User: What surface does this nanobody cover on its target, a hemerythrin-like metal-binding protein from Terriglobia?

Target: MTDMPLFKWTKAHAVFVNEVDAQHQNLFRMADELHRAILGGADTARTLELLKALIAAAEDHFTYEERLMRASEYAAYPWHKQQHDTVRKRAAQFVPRIESGEGEAAILLLEFLSGWLKDHTSLTDRMLGAHLRNYYRLRSLAS

Starting nanobody: DVQLVESGGGLVQPGGSLRLSCAASESISRFLMLAWYRQGPGEQRELVAVIYRSGLTYYADSVKGRFTISRDNAKNMVYLLMSNLRPEDTAVYYCNRGRRSPWGQGTQVTVSS

Structure prediction before any mutation:
Amino acid sequence: MTDMPLFKWTKAHAVFVNEVDAQHQNLFRMADELHRAILGGADTARTLELLKALIAAAEDHFTYEERLMRASEYAAYPWHKQQHDTVRKRAAQFVPRIESGEGEAAILLLEFLSGWLKDHTSLTDRMLGAHLRNYYRLRSLAS
Amino acid sequence: DVQLVESGGGLVQPGGSLRLSCAASESISRFLMLAWYRQGPGEQRELVAVIYRSGLTYYADSVKGRFTISRDNAKNMVYLLMSNLRPEDTAVYYCNRGRRSPWGQGTQVTVSS
Repeated sequence: MTDMPLFKWTKAHAVFVNEVDAQHQNLFRMADELHRAILGGADTARTLELLKALIAAAEDHFTYEERLMRASEYAAYPWHKQQHDTVRKRAAQFVPRIESGEGEAAILLLEFLSGWLKDHTSLTDRMLGAHLRNYYRLRSLAS
Repeated sequence: DVQLVESGGGLVQPGGSLRLSCAASESISRFLMLAWYRQGPGEQRELVAVIYRSGLTYYADSVKGRFTISRDNAKNMVYLLMSNLRPEDTAVYYCNRGRRSPWGQGTQVTVSS
């Protein structure tokens, strides 16, 4: 087993909104679990179980962020949602391929997710975090 | 099933270097992941290094900075360059498609003090 996960959340990924950071940490942990299972030789059924759990958690997270964006009137909401929709589309494309026996499709999806998570948390979610912190500050001052 | 044949092992002094080779019976260009594993005496087979088709690599903490995995798709070869070898690196080394191909005979690496 490797001691250093491909999907490791660090302070560099923080957006400084507690619930968002917690959900990000959970997504990184679940992606790492899937990655380790594949390296350990997990069969298709186990791989799908872990992947579907990850997809469900990601959907909950995307829905949560999208609600925050709408409630706070985040101007970049359409652009940010498009980032989420890219993952939704890729998951919809890859799950049937894995189910049909294309056993290495999960590895391809993990490579995509590795790059996507890095880019999304380092730019897209950091912008949202800054917006939300300012939104909360302004609401606190106005009350 | 692809056949993966390991070679390049041997006896080496601590601090020495070896390059292990893994020859594939068919084109490896489509394989999304190839990896080296090792098994010491009385131990379980453990992951050493991974190389993905994208070029991304991943290493066990115990070998990071000392070992380098590479692939040569034109020659259907995977390599493990081992540097600064230690007695604890003594093991039979195997390459595999992430535990999804038949295991070869492996190649013995012995680091004697």

Advisor: The modelled site spans two helical stretches, their adjoining loops and the target's N-terminal segment, although the starting nanobody has no reliable placement. All structures and binding outcomes here are computed predictions, and none is measured. Numbering runs sequentially along each chain and follows no antibody scheme.

User: What does G98→M do in the binder's CDR3?

Advisor: With the starting pose uncertain, the glycine has no assignable partners. The substitution is expected to hurt, and the variant is also unplaced. Methionine may need more room than this loop offers.

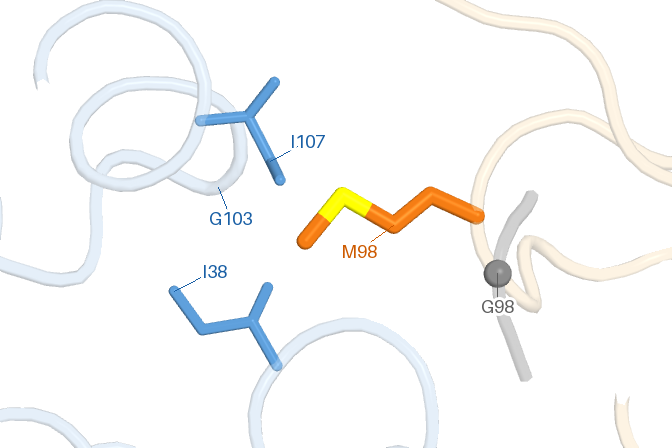
G98→M is shown with the old residue gray, the new one orange and target I38, G103 and I107 blue. The close-ups each come from a single predicted structure, whose polar contacts are dashed; the text goes by what most predictions agree on, which may be fewer bonds.

User: What if G98→M comes with R100→K?

Advisor: Neither original CDR3 residue has known contacts. This pair is expected to hurt relative to the start, and the pose stays unresolved. Lysine keeps the charge, but its own effect is unclear beside the methionine.

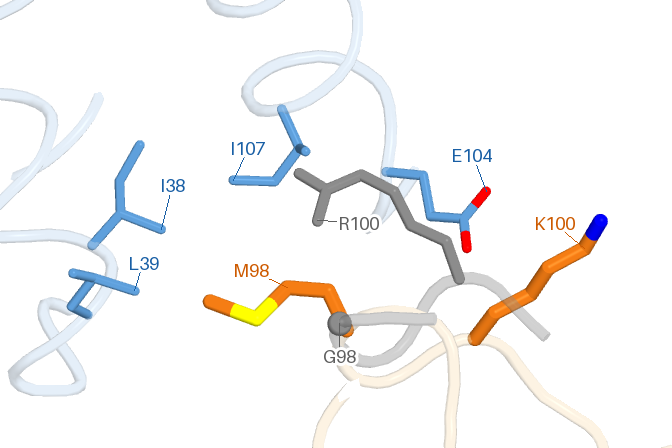
G98→M and R100→K appear near target I38, L39, E104 and I107, with the old binder laid onto the new pose.

User: And G98→M with R99→K?

Advisor: The partners of binder R99 are as uncertain as those of G98. The combination is expected to hurt and yields no dependable pose. Methionine, common to these variants, could be enough to account for that.

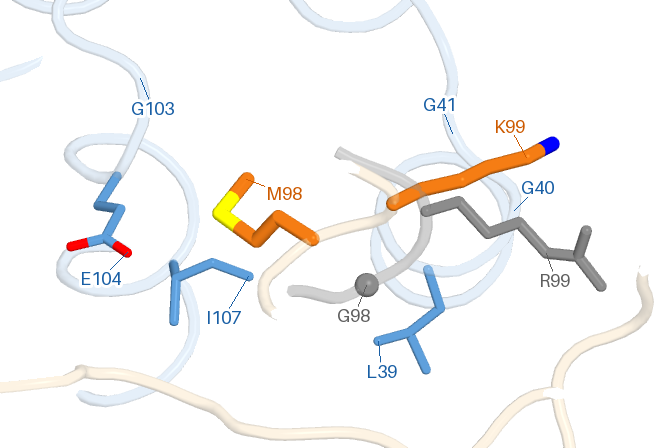
R99→K and G98→M appear with target L39, G40, G41 and E104.

User: What about Y52→T in CDR2?

Advisor: What the tyrosine touches at the start is unknown. Threonine is expected to hurt. No trustworthy contacts emerge, though a short side chain plausibly offers less surface to bury than an aromatic ring.

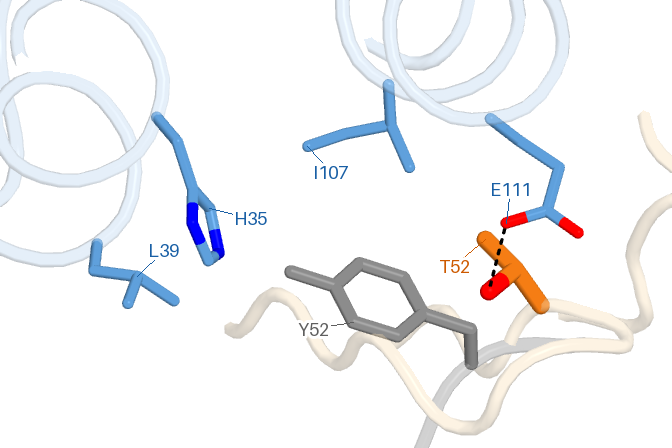
Y52→T is drawn with target H35, L39, I107 and E111.

User: How does G98→S fare?

Advisor: It replaces the same unplaced CDR3 glycine, and it is expected to hurt. The pose remains doubtful. Since even serine is disfavored, the loop may need glycine's tiny size or backbone freedom.

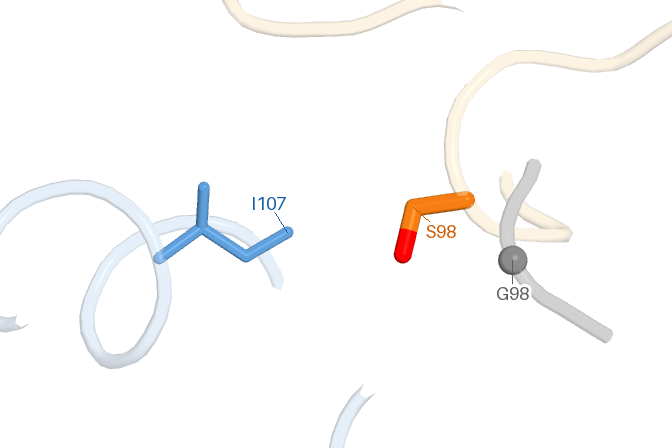
G98→S is shown beside target I107.

User: And Y52→K?

Advisor: This trades the CDR2 ring, whose partners are undefined, for a flexible, positively charged chain. Like threonine, lysine is expected to hurt and leaves the binder unplaced. Losing the ring may be the shared cost.

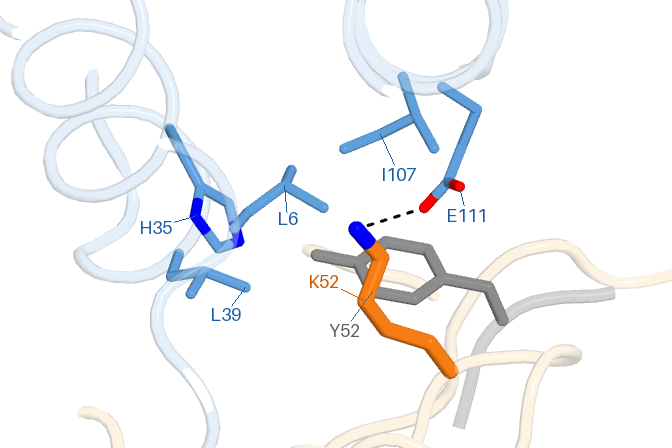
Y52→K appears with target L6, H35, L39, I107 and E111.

User: What happens with R100→G?

Advisor: The CDR3 arginine has no established contacts, and removing its side chain is expected to hurt. Lost reach or a looser loop could be responsible, but there is no firm pose to check.

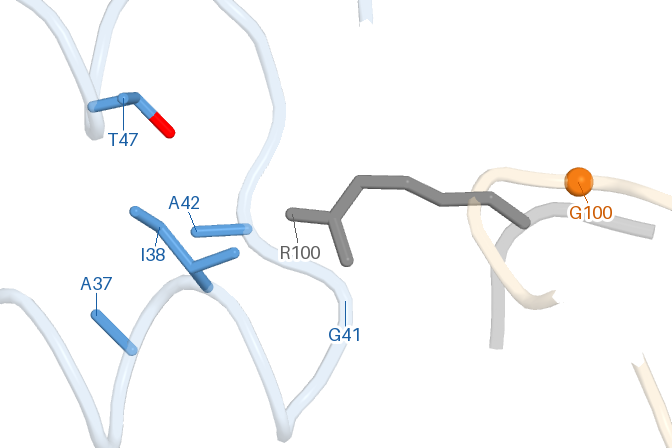
R100→G is drawn with target A37, I38, G41, A42 and T47.

User: What about G55→K together with Y58→W?

Advisor: Both sit in CDR2, with no partners that can be trusted. Together they are expected to hurt. The placement stays uncertain, and neither substitution can be singled out.

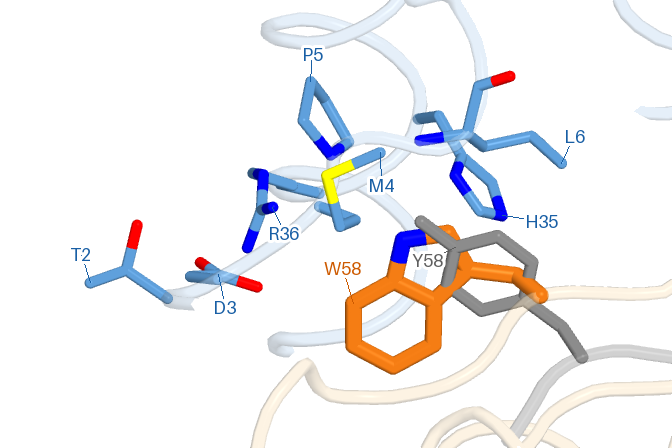
Y58→W is shown with target T2, M4, P5, L6, H35 and R36.

User: How about R100→H?

Advisor: The unplaced CDR3 arginine becomes a shorter, mostly neutral ring, which is expected to hurt. No reliable contacts explain why.

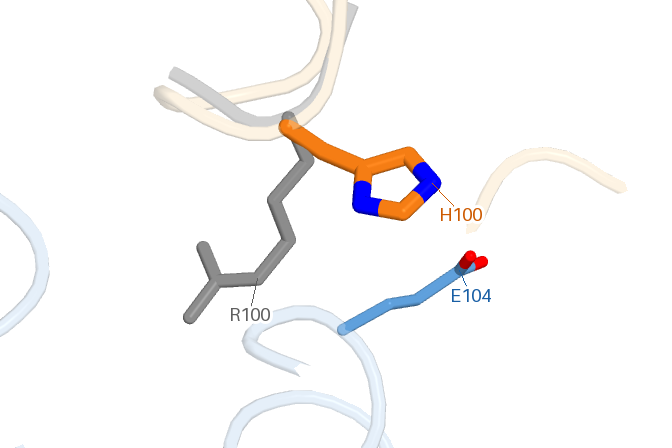
R100→H appears near target E104, with the old binder superimposed on the new pose.

User: What does V50→P do?

Advisor: This valine begins CDR2, and its target neighbors are undetermined. Proline is expected to hurt, with the pose still unsettled. It lacks a backbone hydrogen-bond donor and may distort the nanobody's strand.

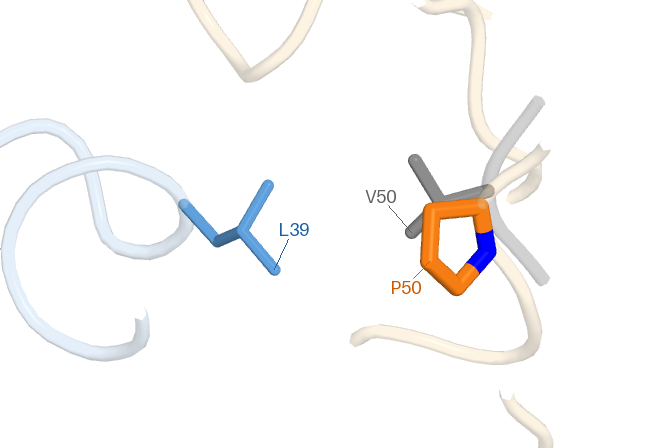
V50→P is drawn beside target L39.

User: And R100→Y?

Advisor: Again the CDR3 arginine has no assignable partner. Tyrosine is expected to hurt too, and brings no credible pose. With glycine and histidine also disfavored, arginine's length or charge probably matters. The starting nanobody remains the running best.

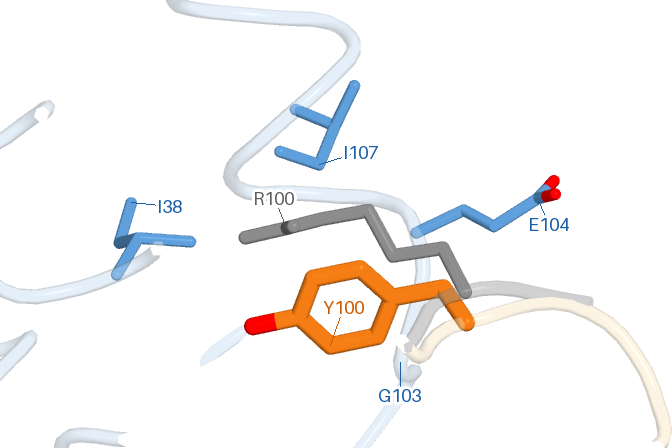
R100→Y appears with target I38, G103, E104 and I107, with the old binder overlaid on the new pose.

User: What about M33→L with Y58→W?

Advisor: Neither the CDR1 methionine nor the CDR2 tyrosine has defined contacts. This pair is expected to help greatly, and the variant becomes the running best.

The binder now has a credible pose. Its L33 rests against target L39 and I107, while its W58 lies against target L6, H35 and R36 and hydrogen-bonds to D32. Leucine plausibly suits those aliphatic neighbors, and tryptophan offers a broad face with a hydrogen-bond donor. Neither earns the credit alone, particularly as tryptophan also appears in the unfavorable pairing with G55→K.

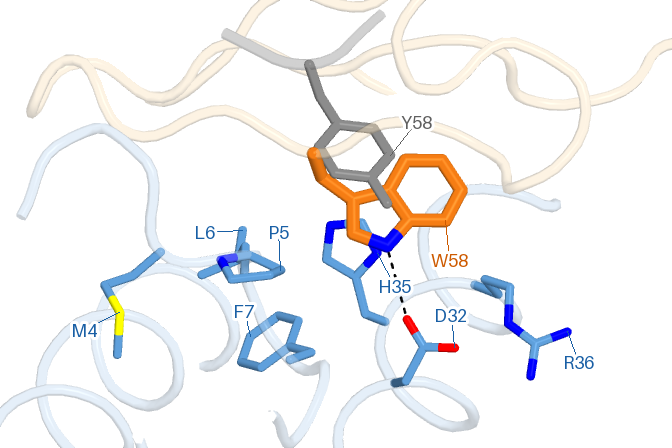
Y58→W is shown with target M4, P5, L6, D32, H35 and R36.

User: On that background, what does L32→F do?

Advisor: Binder L32, in CDR1, touches target I107 and L108. Phenylalanine is expected to help and joins the running best.

The ring meets target L6, I107, L110, E111 and S114, so it may bridge the helix and the N-terminal segment better than leucine. The pose also shifts. Binder Y52 and L56 gain target P5, and binder W58 gains target M4. Meanwhile binder L33, V50 and Y52 lose target I107, L39 and L110, respectively. The benefit may reflect this whole rearrangement.

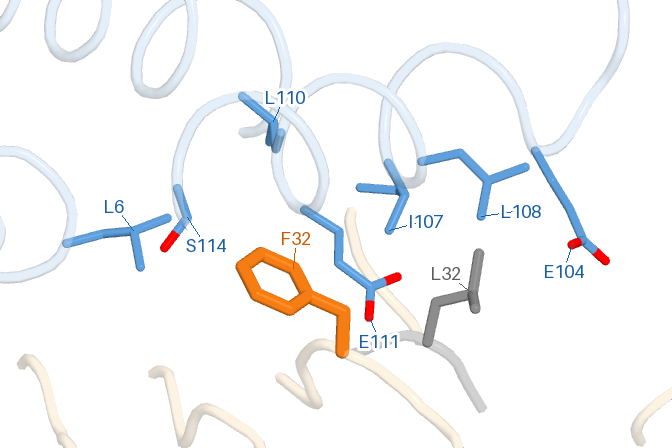
L32→F appears with target L6, I107, L108, L110, E111 and S114.

User: How do R53→F and G98→A fare together?

Advisor: In CDR2, R53 forms a salt bridge with target E111, while G98 in CDR3 just grazes target L39 and I107. The variant is expected to hurt badly, so it is dropped. Its placement becomes unreliable. Phenylalanine cannot keep the charge pair, and alanine may crowd or stiffen the loop, but their shares cannot be separated.

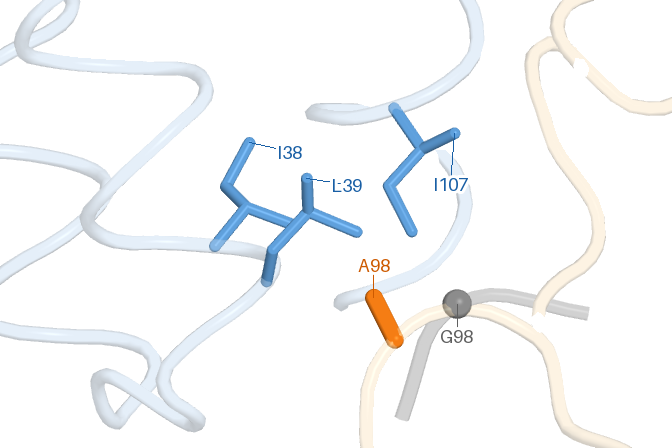
G98→A is drawn with target I38, L39 and I107.

User: What about L33→H with R97→I?

Advisor: Binder L33 sits against target L39, and R97 in CDR3 makes a salt bridge to target E104. Replacing both is expected to hurt severely, leaving the running best unchanged. No dependable pose remains. A polar ring beside a hydrophobic residue, the missing charge, or both could be responsible.

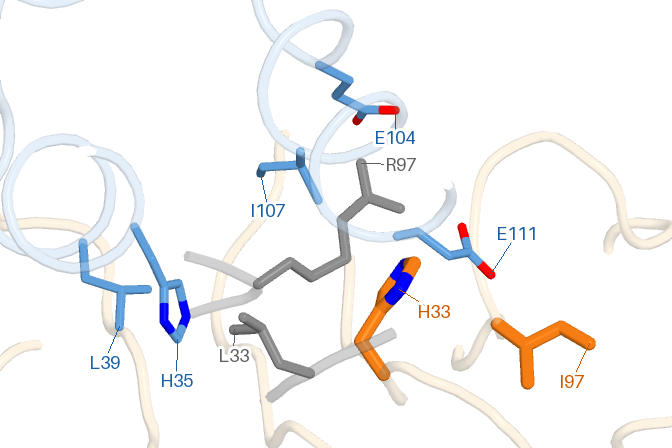
L33→H and R97→I appear with target H35, L39, E104, I107 and E111.

User: What does G98→M do on the running best?

Advisor: Here the glycine lightly brushes target L39 and I107. Methionine is expected to hurt a great deal and is not kept. The binder loses its defined placement, suggesting that a light contact need not mean spare room. That fits the serine variant too, although a need for backbone flexibility remains possible.

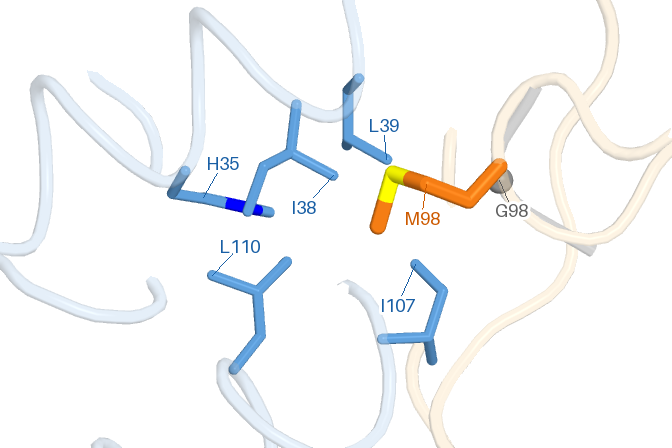
G98→M appears near target H35, I38, L39, I107 and L110, with the variant laid onto the earlier design's pose.

User: And R99→Y?

Advisor: This CDR3 arginine lies over target L39, G40 and G41, where a helix ends. Tyrosine is expected to help, and this variant becomes the running best.

It covers the same residues, and elsewhere binder W58 gains a hydrogen bond to the backbone of target T2. The arginine has no salt bridge to lose, and a flat ring may sit better on this uncharged, glycine-rich surface, though the unchanged local partners do not settle the reason.

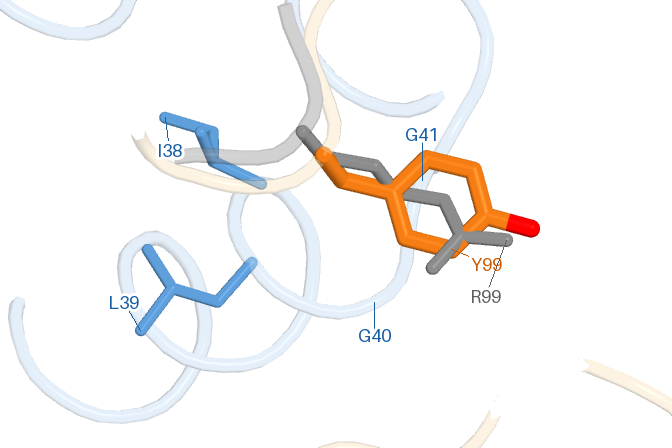
R99→Y is shown with target I38, L39, G40 and G41.

User: What happens with Y52→K and R100→N?

Advisor: Binder Y52 nestles against target P5, L6 and H35, hydrogen-bonding to the histidine. Binder R100 touches target G103 and I107 and hydrogen-bonds to the G103 backbone. The pair is expected to hurt greatly and is discarded.

The pose becomes uncertain. Lysine lacks the ring's flat surface and asparagine lacks arginine's reach, so both may contribute, in line with the single substitutions at these positions.

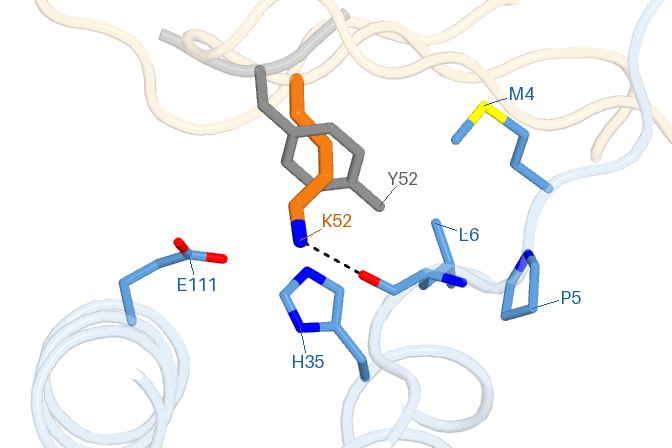
Y52→K is drawn with target M4, P5, L6, H35 and E111.

User: Which design is best overall?

Advisor: It is the one carrying L32→F, M33→L, Y58→W and R99→Y. Together these are expected to help greatly over the start, and the interface is predicted with confidence.

Its sequence: DVQLVESGGGLVQPGGSLRLSCAASESISRFFLLAWYRQGPGEQRELVAVIYRSGLTWYADSVKGRFTISRDNAKNMVYLLMSNLRPEDTAVYYCNRGYRSPWGQGTQVTVSS

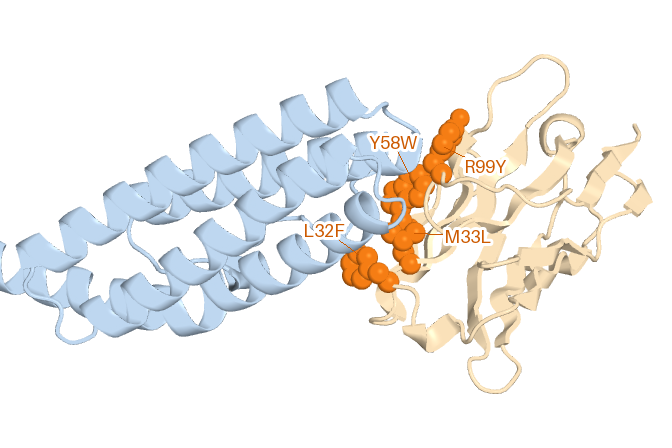
The whole final complex shows the target in pale blue, the binder in pale orange and the side chains that differ from the start as orange spheres.

User: What does this target want from a binder?

Advisor: The predictions favor a hydrophobic center with aromatic side chains spread across the site. Binder F32 covers target L6, I107, L110 and E111. Binder L33 and framework L47 meet target L39, whose backbone hydrogen-bonds to framework Y37. Binder Y99 covers the neighboring helix end.

Toward the target's N-terminus, they favor rings that can also hydrogen-bond: binder Y52 to target H35, and binder W58 to the backbone of target T2. Both join binder L56 around target P5, while framework D61 hydrogen-bonds to target T2.

They also favor arginine where it has a specific partner, with binder R53 at target E111, R97 at target E104 and R100 at the target G103 backbone. The evidence for the salt bridges comes only from paired substitutions.

The predictions argue against enlarging binder G98, putting proline at position 50, removing the ring at 52 or replacing R100. Less certainly, they disfavor a polar residue at 33 and uncharged residues opposite the target's E104 and E111.